# Substitutions in an antibody Fv against peptidyl-tRNA hydrolase

The starting design is an antibody Fv that rests both of its chains against a eukaryotic peptidyl-tRNA hydrolase. Every structure and binding outcome described here is a computed prediction, and none comes from an experiment.

Target sequence: MAAPGACGSGRLVQYVVVRADLQETLAWPLGAVIAQACHAATAAVHLYYHDSSTRSYLSQLDSMHKVVLEAPDEATLVNLSKILKEENIDHKLWIEQPENIPTCIALKPYPKEDVHKHLKRLKLLK

Starting design: VH: QVQLVQSGAEVKKPGASVKVSCKAFGYTFTSHAMHWVRQAPGQGLEWVGWIKPRNGKTNYAQKFQGRVTMTRDTSISTAYMELSRLRSDDTAVYYCARPGDRFSSGLIWGQGTMVTVSS VL: DIQMTQSPSSVSASVGDRVTIACRASESVYSVLNWYQQRPGKAPQLLIYAASNLESGVPSRFSGSGSGTDFTLTINSLQPEDFATYYCQQLRTTPLTFGGGTKLEIK

Computed backbone of the complex, before any changes:
């Protein structure tokens, strides 16, 4: 009935990691930066739509949680994506078009404890 | 339509300061950074820095650190660039410029302000 | 800092000619590369954004190509109003940097 992966899980969170230098260094407007997070989060949900954690996350639309973290620059963001891929952590690295630049990572919804060790050094985006 | 209107030409002596203004029309002034770019006569384009009108945060090219100050007055939608301790090689047209709504659409430029520094 | 190198620094051409201007970045700028036209006494005007996208109102005889470090602006069937200086500019990071310019003159 319920998938085994739903059993024993903590509260599901979708982590999003945004490049802080887009606004701080490149002076992107706030709306453009927010759009990056929206792109990545939407894409991650779509890519992993059939996963039990994504289905469980989406089943409670009024109580979904996201945590938005910052990476200080492009290199940090890209390196994090490499580490997540090596550790088989499902995510989307958003490449903004037409510029073809990496801007944001969104993970598939996970229990915090499953991904915390890869994200613990990043600060909240403020 | 987006338009940036700059103050008139200035003639200054070495060691003086100049303050150029840039008034924004046709958009919400606080929604985009304002860049400043200069062009010496017969030369290429050189980025000076930007200011975010919403909070006044600035980012200056290293060459201008310590000599440039960018400010703004949001009540009249106007950005300012002040350059101090002027030298003859600061003679240039100074442009204000705003990124497009898609930041990749490049810059929308003011008409330029000629600043001449001569003895 | 990302250095932008344009070539040639000047070119003489006739109306109707095809002109190609090159721009090279010292490190990848992905496709965050703009082209501007500057007529004498005027502010620069955007022609091409994101390497290959034509700005609204710019004639279709202008085109851009490339990604990474090597970029090209092409003007097909040169017109009298195209005599100007052309600049490439990267927008990947600060400081924003421009190519040295290419002056296009009538032969």
């Amino acid at each position: 009935m319920a998938a085994p992966g739903a059993c024993g899980s903590g509260r599901l969170v979708q982590y999003v990691v945004v490049r802080a230098d887009l606004q701080e260094t490149l002076a992107w407007p706030l709306g453009a930066v927010i759009a990056q997070a929206c792109h990545a989060a939407t894409a991650a949900v779509h890519l992993y739509y059939h996963d039990s954690s994504t289905r469980s996350y989406l089943s409670q639309l009024d109580s979904m949680h996201k945590v938005v973290l910052e990476a200080p620059d492009e290199a940090t963001l890209v390196n994090l994506s490499k580490i997540l891929k090596e550790e088989n952590i499902d995510h989307k690295l958003w490449i903004e078009q037409p510029e073809n630049i990496p801007t944001c990572i969104a993970l598939k919804p996970y229990p915090k404890e499953d991904v915390h060790k890869h994200l613990k050094r990043l600060k909240l985006l403020k | 339509q987006v338009q940036l209107v700059q103050s008139g030409a200035e003639v200054k002596k070495p060691g003086a300061s100049v303050k150029v203004s840039c008034k924004a029309f046709g958009y919400t002034f606080t929604s985009h950074a304002m860049h400043w770019v200069r062009q010496a006569p017969g030369q290429g384009l050189e980025w000076v820095g930007w200011i975010k009108p919403r909070n006044g945060k600035t980012n200056y090219a290293q060459k201008f650190q310590g000599r440039v100050t960018m400010t703004r007055d949001t009540s009249i939608s106007t950005a300012y660039m002040e350059l101090s301790r002027l030298r003859s090689d600061d003679t240039a047209v100074y442009y204000c410029a705003r990124p497009g709504d898609r930041f990749s659409s490049g810059l929308i430029w003011g008409q330029g302000t000629m600043v001449t520094v001569s003895s | 800092d990302i250095q932008m190198t344009q070539s040639p620094s000047s070119v003489s051409a006739s109306v109707g000619d095809r002109v190609t201007i090159a721009c090279r970045a010292s490190e990848s700028v992905y496709s965050v590369l703009n082209w501007y036209q500057q007529r004498p006494g005027k502010a620069p005007q955007l022609l091409i954004y994101a390497a290959s996208n034509l700005e609204s109102g710019v004639p279709s005889r202008f085109s851009g190509s490339g990604s990474g470090t090597d970029f090209t602006l092409t003007i097909n069937s040169l017109q009298p109003e195209d005599f100007a200086t052309y600049y490439c500019q990267q927008l990947r990071t600060t400081p924003l940097t421009f190519g040295g310019g290419t002056k296009l003159e009538i032969k």

Residues are numbered sequentially along each chain, not by an antibody scheme. The heavy chain covers the target's helix-and-loop stretch from Q23 to A32. There, heavy-chain W50, K52 and N59 hydrogen-bond to the backbone, and heavy-chain F103 lies against target W28 and A32. Light-chain T94 joins them at target T25.

A second target stretch, Q97 to P102, meets heavy-chain R102 and S104 and light-chain Y30, S31, V32 and A50, most of which touch target E99. Nearby, target E74 forms a salt bridge with light-chain R92. This design is the first reference, and a variant replaces the reference only by outranking it.

## Light-chain Y30→R + V32→Y

What happens when CDR-L1 takes an arginine at 30 and a tyrosine at 32?

Predicted affinity decreases sharply, and the reference stays. Light-chain Y30 hydrogen-bonds to target E74 and lies along N100, I101 and P102, while light-chain V32 touches target E99. The variant cannot be placed reliably, so its contacts are unknown. A tyrosine may be too large for the valine's space, but the effects of the two substitutions cannot be separated.

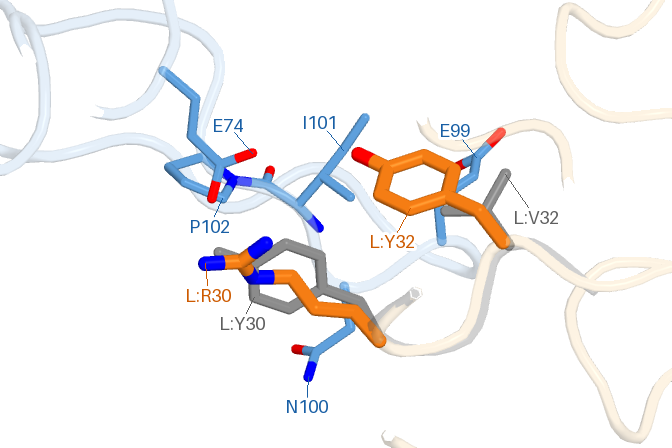
Light-chain Y30→R + V32→Y laid onto the reference pose near target E74, E99, N100, I101 and P102, with old side chains in gray, new ones in orange and target residues in blue. Throughout, dashed lines are the polar contacts of just the one model drawn; the text counts only contacts that most of the models share.

## Light-chain S31→R + T94→M

How does the design fare with arginine at 31 in CDR-L1 and methionine at 94 in CDR-L3?

The predicted effect is positive, and this variant becomes the reference. Light-chain R31 keeps the serine's backbone hydrogen bond and packing with target E99, adds a hydrogen bond to the backbone of P98, and reaches N100. Light-chain M94 touches target L26 as well as T25.

A long, positive side chain plausibly suits this acidic loop, and a flexible, nonpolar one suits a leucine neighbor. Either substitution, or both, could supply the gain.

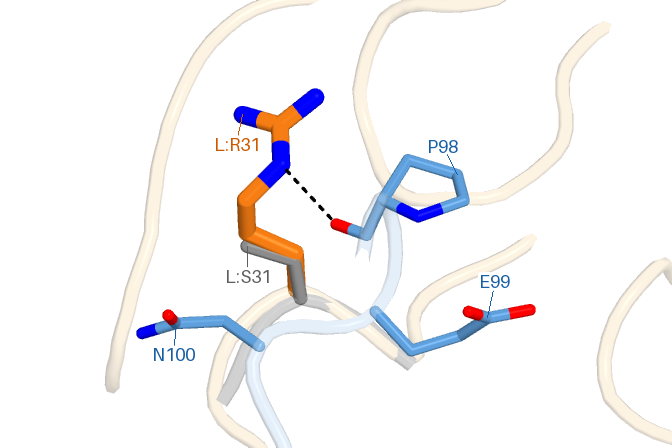
Light-chain S31→R with target P98, E99 and N100.

## Light-chain Y30→I

What does isoleucine do in place of the CDR-L1 tyrosine?

Predicted affinity is about the same, so the reference is kept. Light-chain I30 still meets target N100 and I101, but gives up the tyrosine's contacts with E74 and P102. The hydrogen bond to target E74 thus seems to be worth little, perhaps because water can take its place.

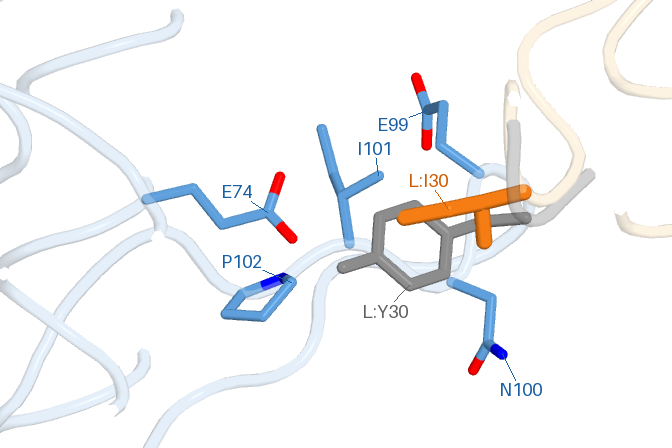
Light-chain Y30→I with target E74, E99, N100, I101 and P102.

## Heavy-chain S104→Y + light-chain V32→W

What follows from placing aromatic rings at these CDR-H3 and CDR-L1 positions?

The pair is expected to hurt and is not carried forward. Heavy-chain Y104 trades the serine's hydrogen bond to target E99 for contact with L26 and W28. Light-chain W32 keeps touching target E99 and adds I101.

The Fv also shifts. Heavy-chain K52 loses its hydrogen bond to the backbone of target Q23 and its contact with A27, and heavy-chain R102 loses a salt bridge that it makes with target E96 in the reference. The rings appear to gain local packing at the cost of polar contacts elsewhere.

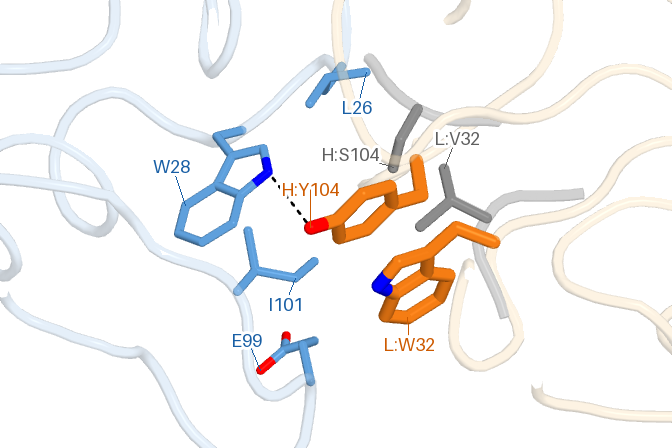
Heavy-chain S104→Y + light-chain V32→W, with the old binder laid onto the new pose, near target L26, W28, E99 and I101.

## Light-chain R92→G + T93→A

What if two neighboring CDR-L3 residues become glycine and alanine?

The predicted effect is strongly negative, and the reference stands. Light-chain R92 pairs with target E74, whereas light-chain T93 only grazes target L26. No dependable placement emerges for the variant. Loss of the salt bridge is a plausible cause, though glycine may also loosen the loop and the alanine may contribute.

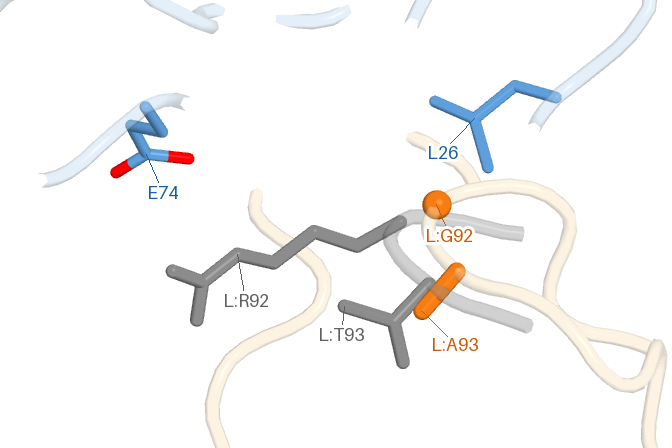
Light-chain R92→G + T93→A with target L26 and E74.

## Light-chain M94→W

How does tryptophan compare with methionine at this CDR-L3 position?

It is expected to hurt badly, so methionine stays. Light-chain M94 fits against target T25 and L26, but with tryptophan the bound arrangement becomes uncertain. Since both threonine and methionine are accommodated, the site probably lacks room for a broad, rigid ring system.

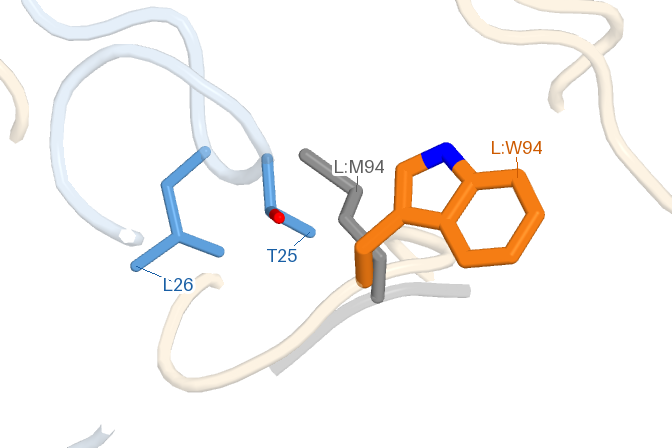
Light-chain M94→W with target T25 and L26.

## Light-chain A50→D

What is the effect of an aspartate in CDR-L2?

Predicted affinity decreases steeply, and the substitution is dropped. Light-chain A50 sits against target P98, and the variant gives no trustworthy structure for comparison. Aspartate would put a negative charge against a nonpolar proline ring and close to target E99, so both charge burial and repulsion are likely costs.

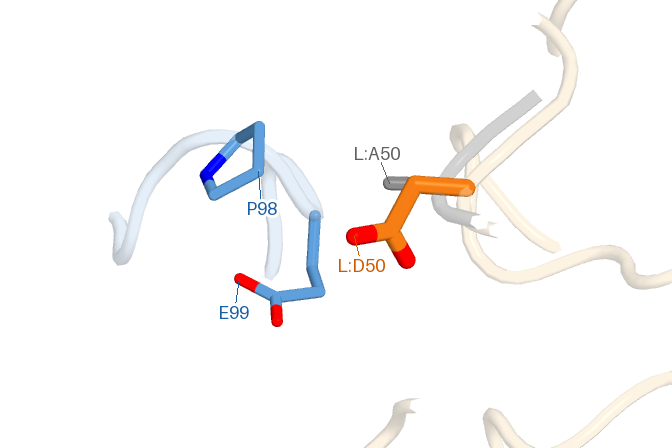
Light-chain A50→D with target P98 and E99.

## Heavy-chain R54→T

What changes when this CDR-H2 arginine becomes threonine?

The predicted effect is roughly neutral, and the reference is unchanged. Neither residue keeps a lasting contact with the target. Although the site is rich in glutamates, a positive charge with no partner there seems to add little.

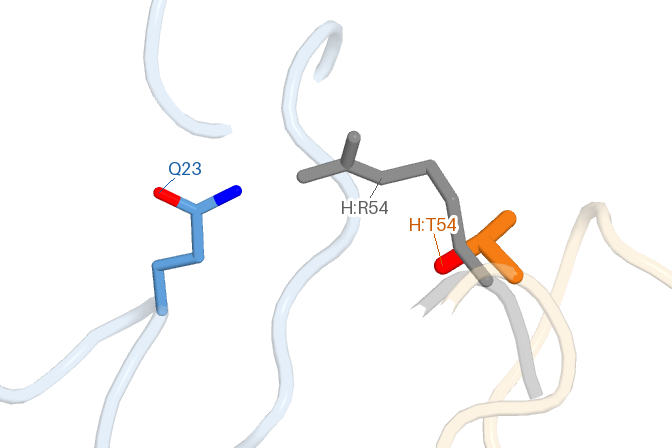
Heavy-chain R54→T with target Q23.

## Heavy-chain K52→V

How does valine perform in place of lysine at 52 in CDR-H2?

The predicted effect is negative and large, so lysine is retained. Heavy-chain K52 hydrogen-bonds to the backbone of target Q23 and leans on A27. With valine, the Fv has no well-defined position on the target. A short, branched side chain with no hydrogen-bond donor cannot reproduce that link, which may explain the loss.

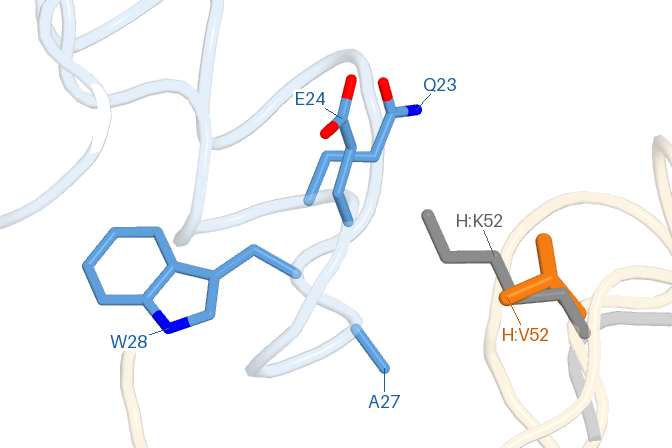
Heavy-chain K52→V with target Q23, E24, A27 and W28.

## Heavy-chain S104→G + light-chain R31→E

What comes of combining a glycine in CDR-H3 with a glutamate in CDR-L1?

Together they are expected to hurt severely, and neither is kept. In the reference, heavy-chain S104 hydrogen-bonds to target E99, and light-chain R31 engages target P98, E99 and N100. The variant's placement is too uncertain to read contacts from. Glycine removes a hydroxyl partner of target E99, while glutamate brings a like charge beside it, and either could be responsible.

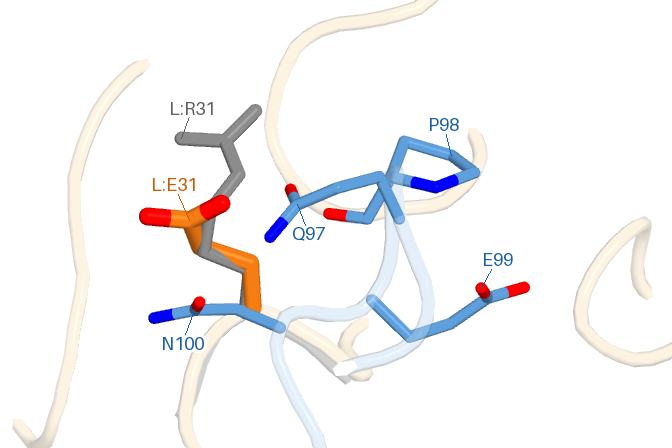
Light-chain R31→E with target Q97, P98, E99 and N100.

## Heavy-chain W50→S

What results when serine replaces this CDR-H2 tryptophan?

Predicted affinity decreases by a wide margin, and the reference keeps its tryptophan. Heavy-chain W50 lies across target E24, T25 and A27 and hydrogen-bonds to the backbone of T25. How the serine variant would sit on the target is unclear. Serine is probably too small to cover that surface and too short to reach the same backbone group, so one substitution may remove both kinds of contact.

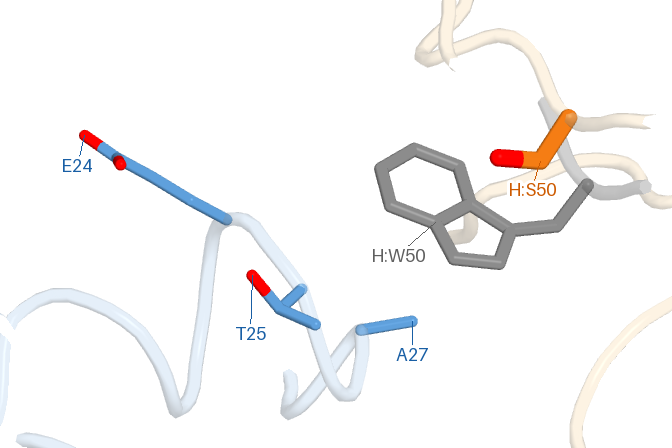
Heavy-chain W50→S with target E24, T25 and A27.

## Light-chain Y30→L

Where does leucine at position 30 of CDR-L1 leave the design?

Predicted affinity holds about level, and tyrosine remains in the reference. Of the tyrosine's target partners, light-chain L30 retains only I101. Elsewhere, heavy-chain K57 gains a salt bridge with target E24, and light-chain V32 comes up against target I101. These gains may offset the losses, or the lost contacts may simply matter little.

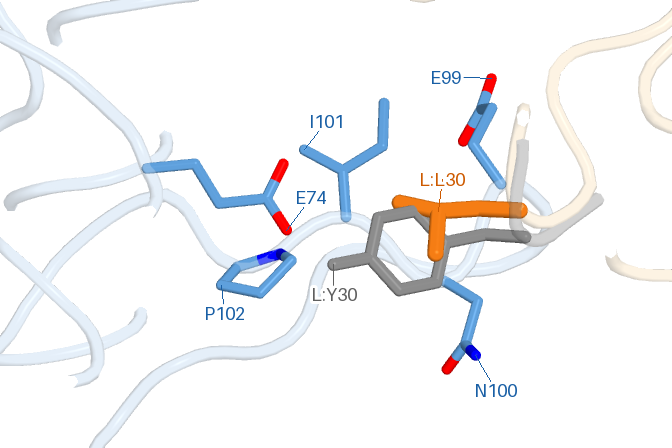
Light-chain Y30→L with target E74, E99, N100, I101 and P102.

## Light-chain L91→G

What happens when this CDR-L3 leucine gives way to glycine?

Predicted affinity increases, making this variant the reference. Neither residue at light-chain 91 is in steady contact with the target, and the change seen elsewhere is that heavy-chain S104 stops packing against target E99. The contacts do not explain the gain. Glycine might relieve crowding or let the loop settle differently, but that is conjecture.

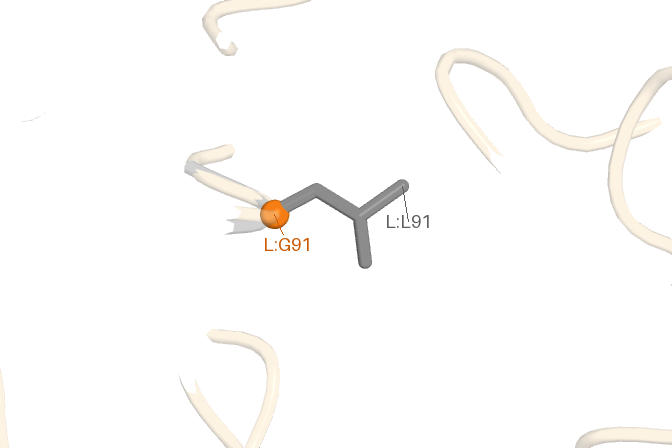
Light-chain L91→G, with no target residue close enough to be drawn.

## Light-chain Y30→A

How does the design respond to alanine at position 30 of CDR-L1?

The substitution is expected to make little difference and is not adopted. Light-chain A30 touches only target N100, losing E74, I101 and P102, while heavy-chain S104 regains its packing with target E99. Isoleucine, leucine and alanine each roughly match tyrosine, which suggests that the ring contributes less than its broad contact implies.

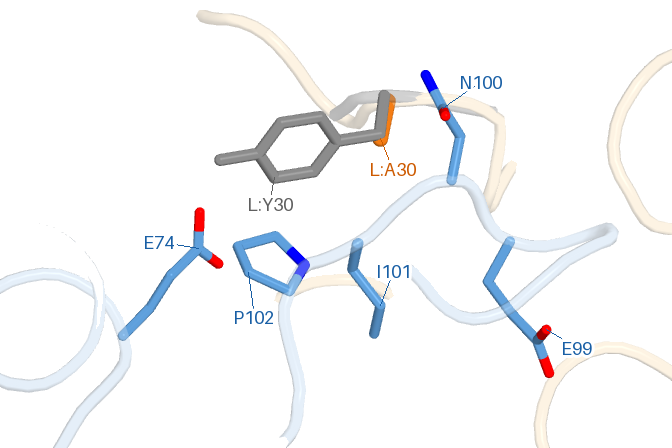
Light-chain Y30→A with target E74, E99, N100, I101 and P102.

## Heavy-chain R102→Y + light-chain A50→M

What do tyrosine in CDR-H3 and methionine in CDR-L2 do together?

Predicted affinity decreases greatly, and the reference holds. Heavy-chain R102 forms a salt bridge with target E96, hydrogen-bonds to the backbone of Q97 and rests on P98, which light-chain A50 also touches. The variant finds no convincing bound position. Tyrosine removes the positive charge and methionine may crowd the proline, but their shares of the loss are unknown.

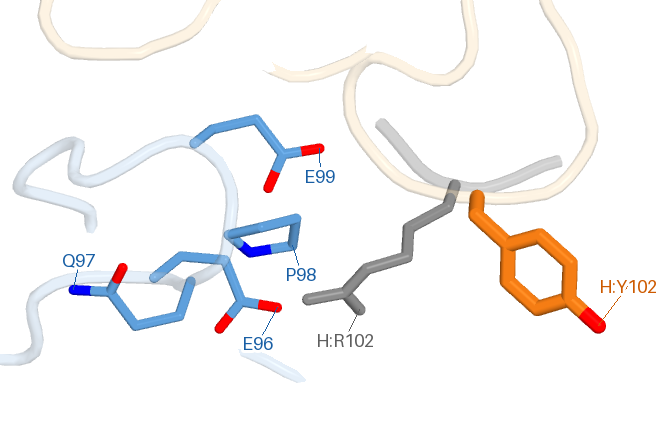
Heavy-chain R102→Y laid onto the reference pose near target E96, Q97, P98 and E99.

## Heavy-chain G106→L

What happens when this CDR-H3 glycine gives way to leucine?

The predicted effect is strongly positive, and the variant takes over as the reference. Heavy-chain position 106 has no persistent target contact before or after, and elsewhere light-chain R31 loses its packing against target P98. These contacts do not account for the result. Leucine may restrict a flexible loop or fill space within the Fv, steadying the residues that do meet the target.

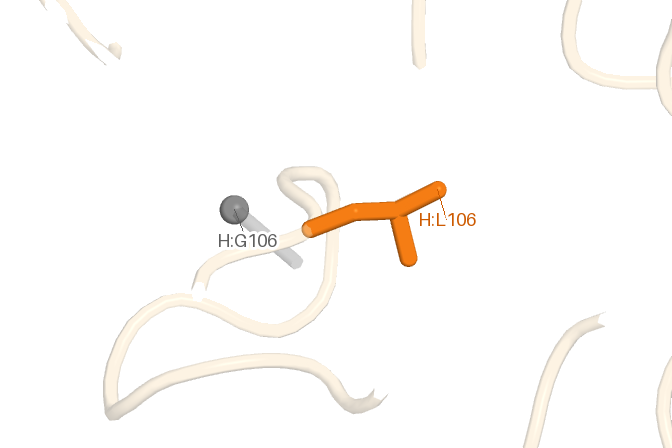
Heavy-chain G106→L, with no target residue near enough to be drawn.

## Heavy-chain F103→Y

What does adding a hydroxyl to this CDR-H3 ring do?

Predicted affinity is essentially unchanged, so phenylalanine stays. Both rings lie against target W28, P29 and A32. The hydroxyl gains no hydrogen bond to the target, which suggests that the ring itself is what suits this nonpolar patch.

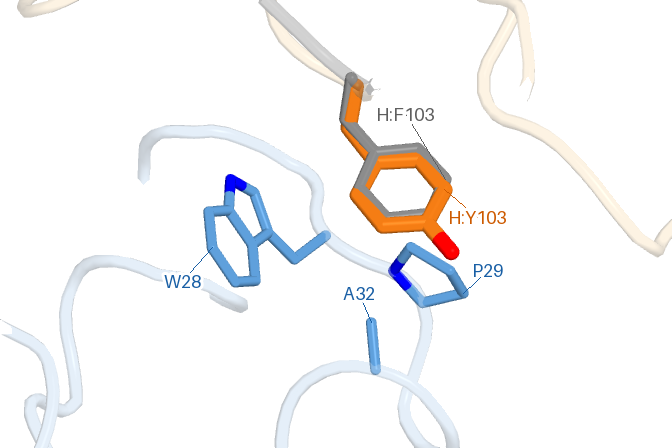
Heavy-chain F103→Y with target W28, P29 and A32.

## The resulting design and what the target favors

The best design overall carries light-chain S31→R + L91→G + T94→M and heavy-chain G106→L. Its predicted affinity is far higher than that of the start, and its interface is modelled with confidence.

Final design: VH: QVQLVQSGAEVKKPGASVKVSCKAFGYTFTSHAMHWVRQAPGQGLEWVGWIKPRNGKTNYAQKFQGRVTMTRDTSISTAYMELSRLRSDDTAVYYCARPGDRFSSLLIWGQGTMVTVSS VL: DIQMTQSPSSVSASVGDRVTIACRASESVYRVLNWYQQRPGKAPQLLIYAASNLESGVPSRFSGSGSGTDFTLTINSLQPEDFATYYCQQGRTMPLTFGGGTKLEIK

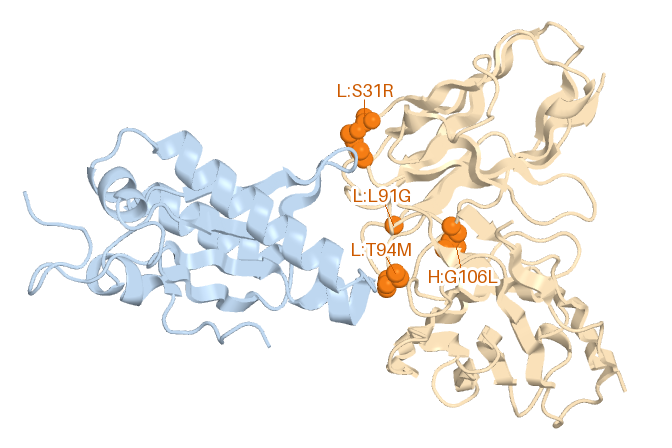
The whole final complex, with the target in pale blue, the binder in pale orange and the side chains that differ from the start as orange spheres.

Along target Q23 to A32, the predictions favor hydrogen bonds to the backbone combined with nonpolar packing. That means tryptophan at heavy-chain 50, lysine at heavy-chain 52, and phenylalanine or tyrosine at heavy-chain 103. Flexible methionine fits at light-chain 94, where tryptophan is disfavored.

Around target E74, E96 and E99, they favor arginines at light-chain 31 and 92 and heavy-chain 102, although each is varied only alongside another substitution. Light-chain 32 and 50 appear best kept small and nonpolar. Acidic residues at light-chain 31 or 50, and large rings at light-chain 32 or heavy-chain 104, occur only in variants with lower predicted affinity and are best avoided.

Light-chain 30 accepts smaller nonpolar side chains, and heavy-chain 54 does not need its charge. Away from direct contact, the predictions favor glycine at light-chain 91 and leucine at heavy-chain 106, possibly for the way they shape the loops that carry the interface.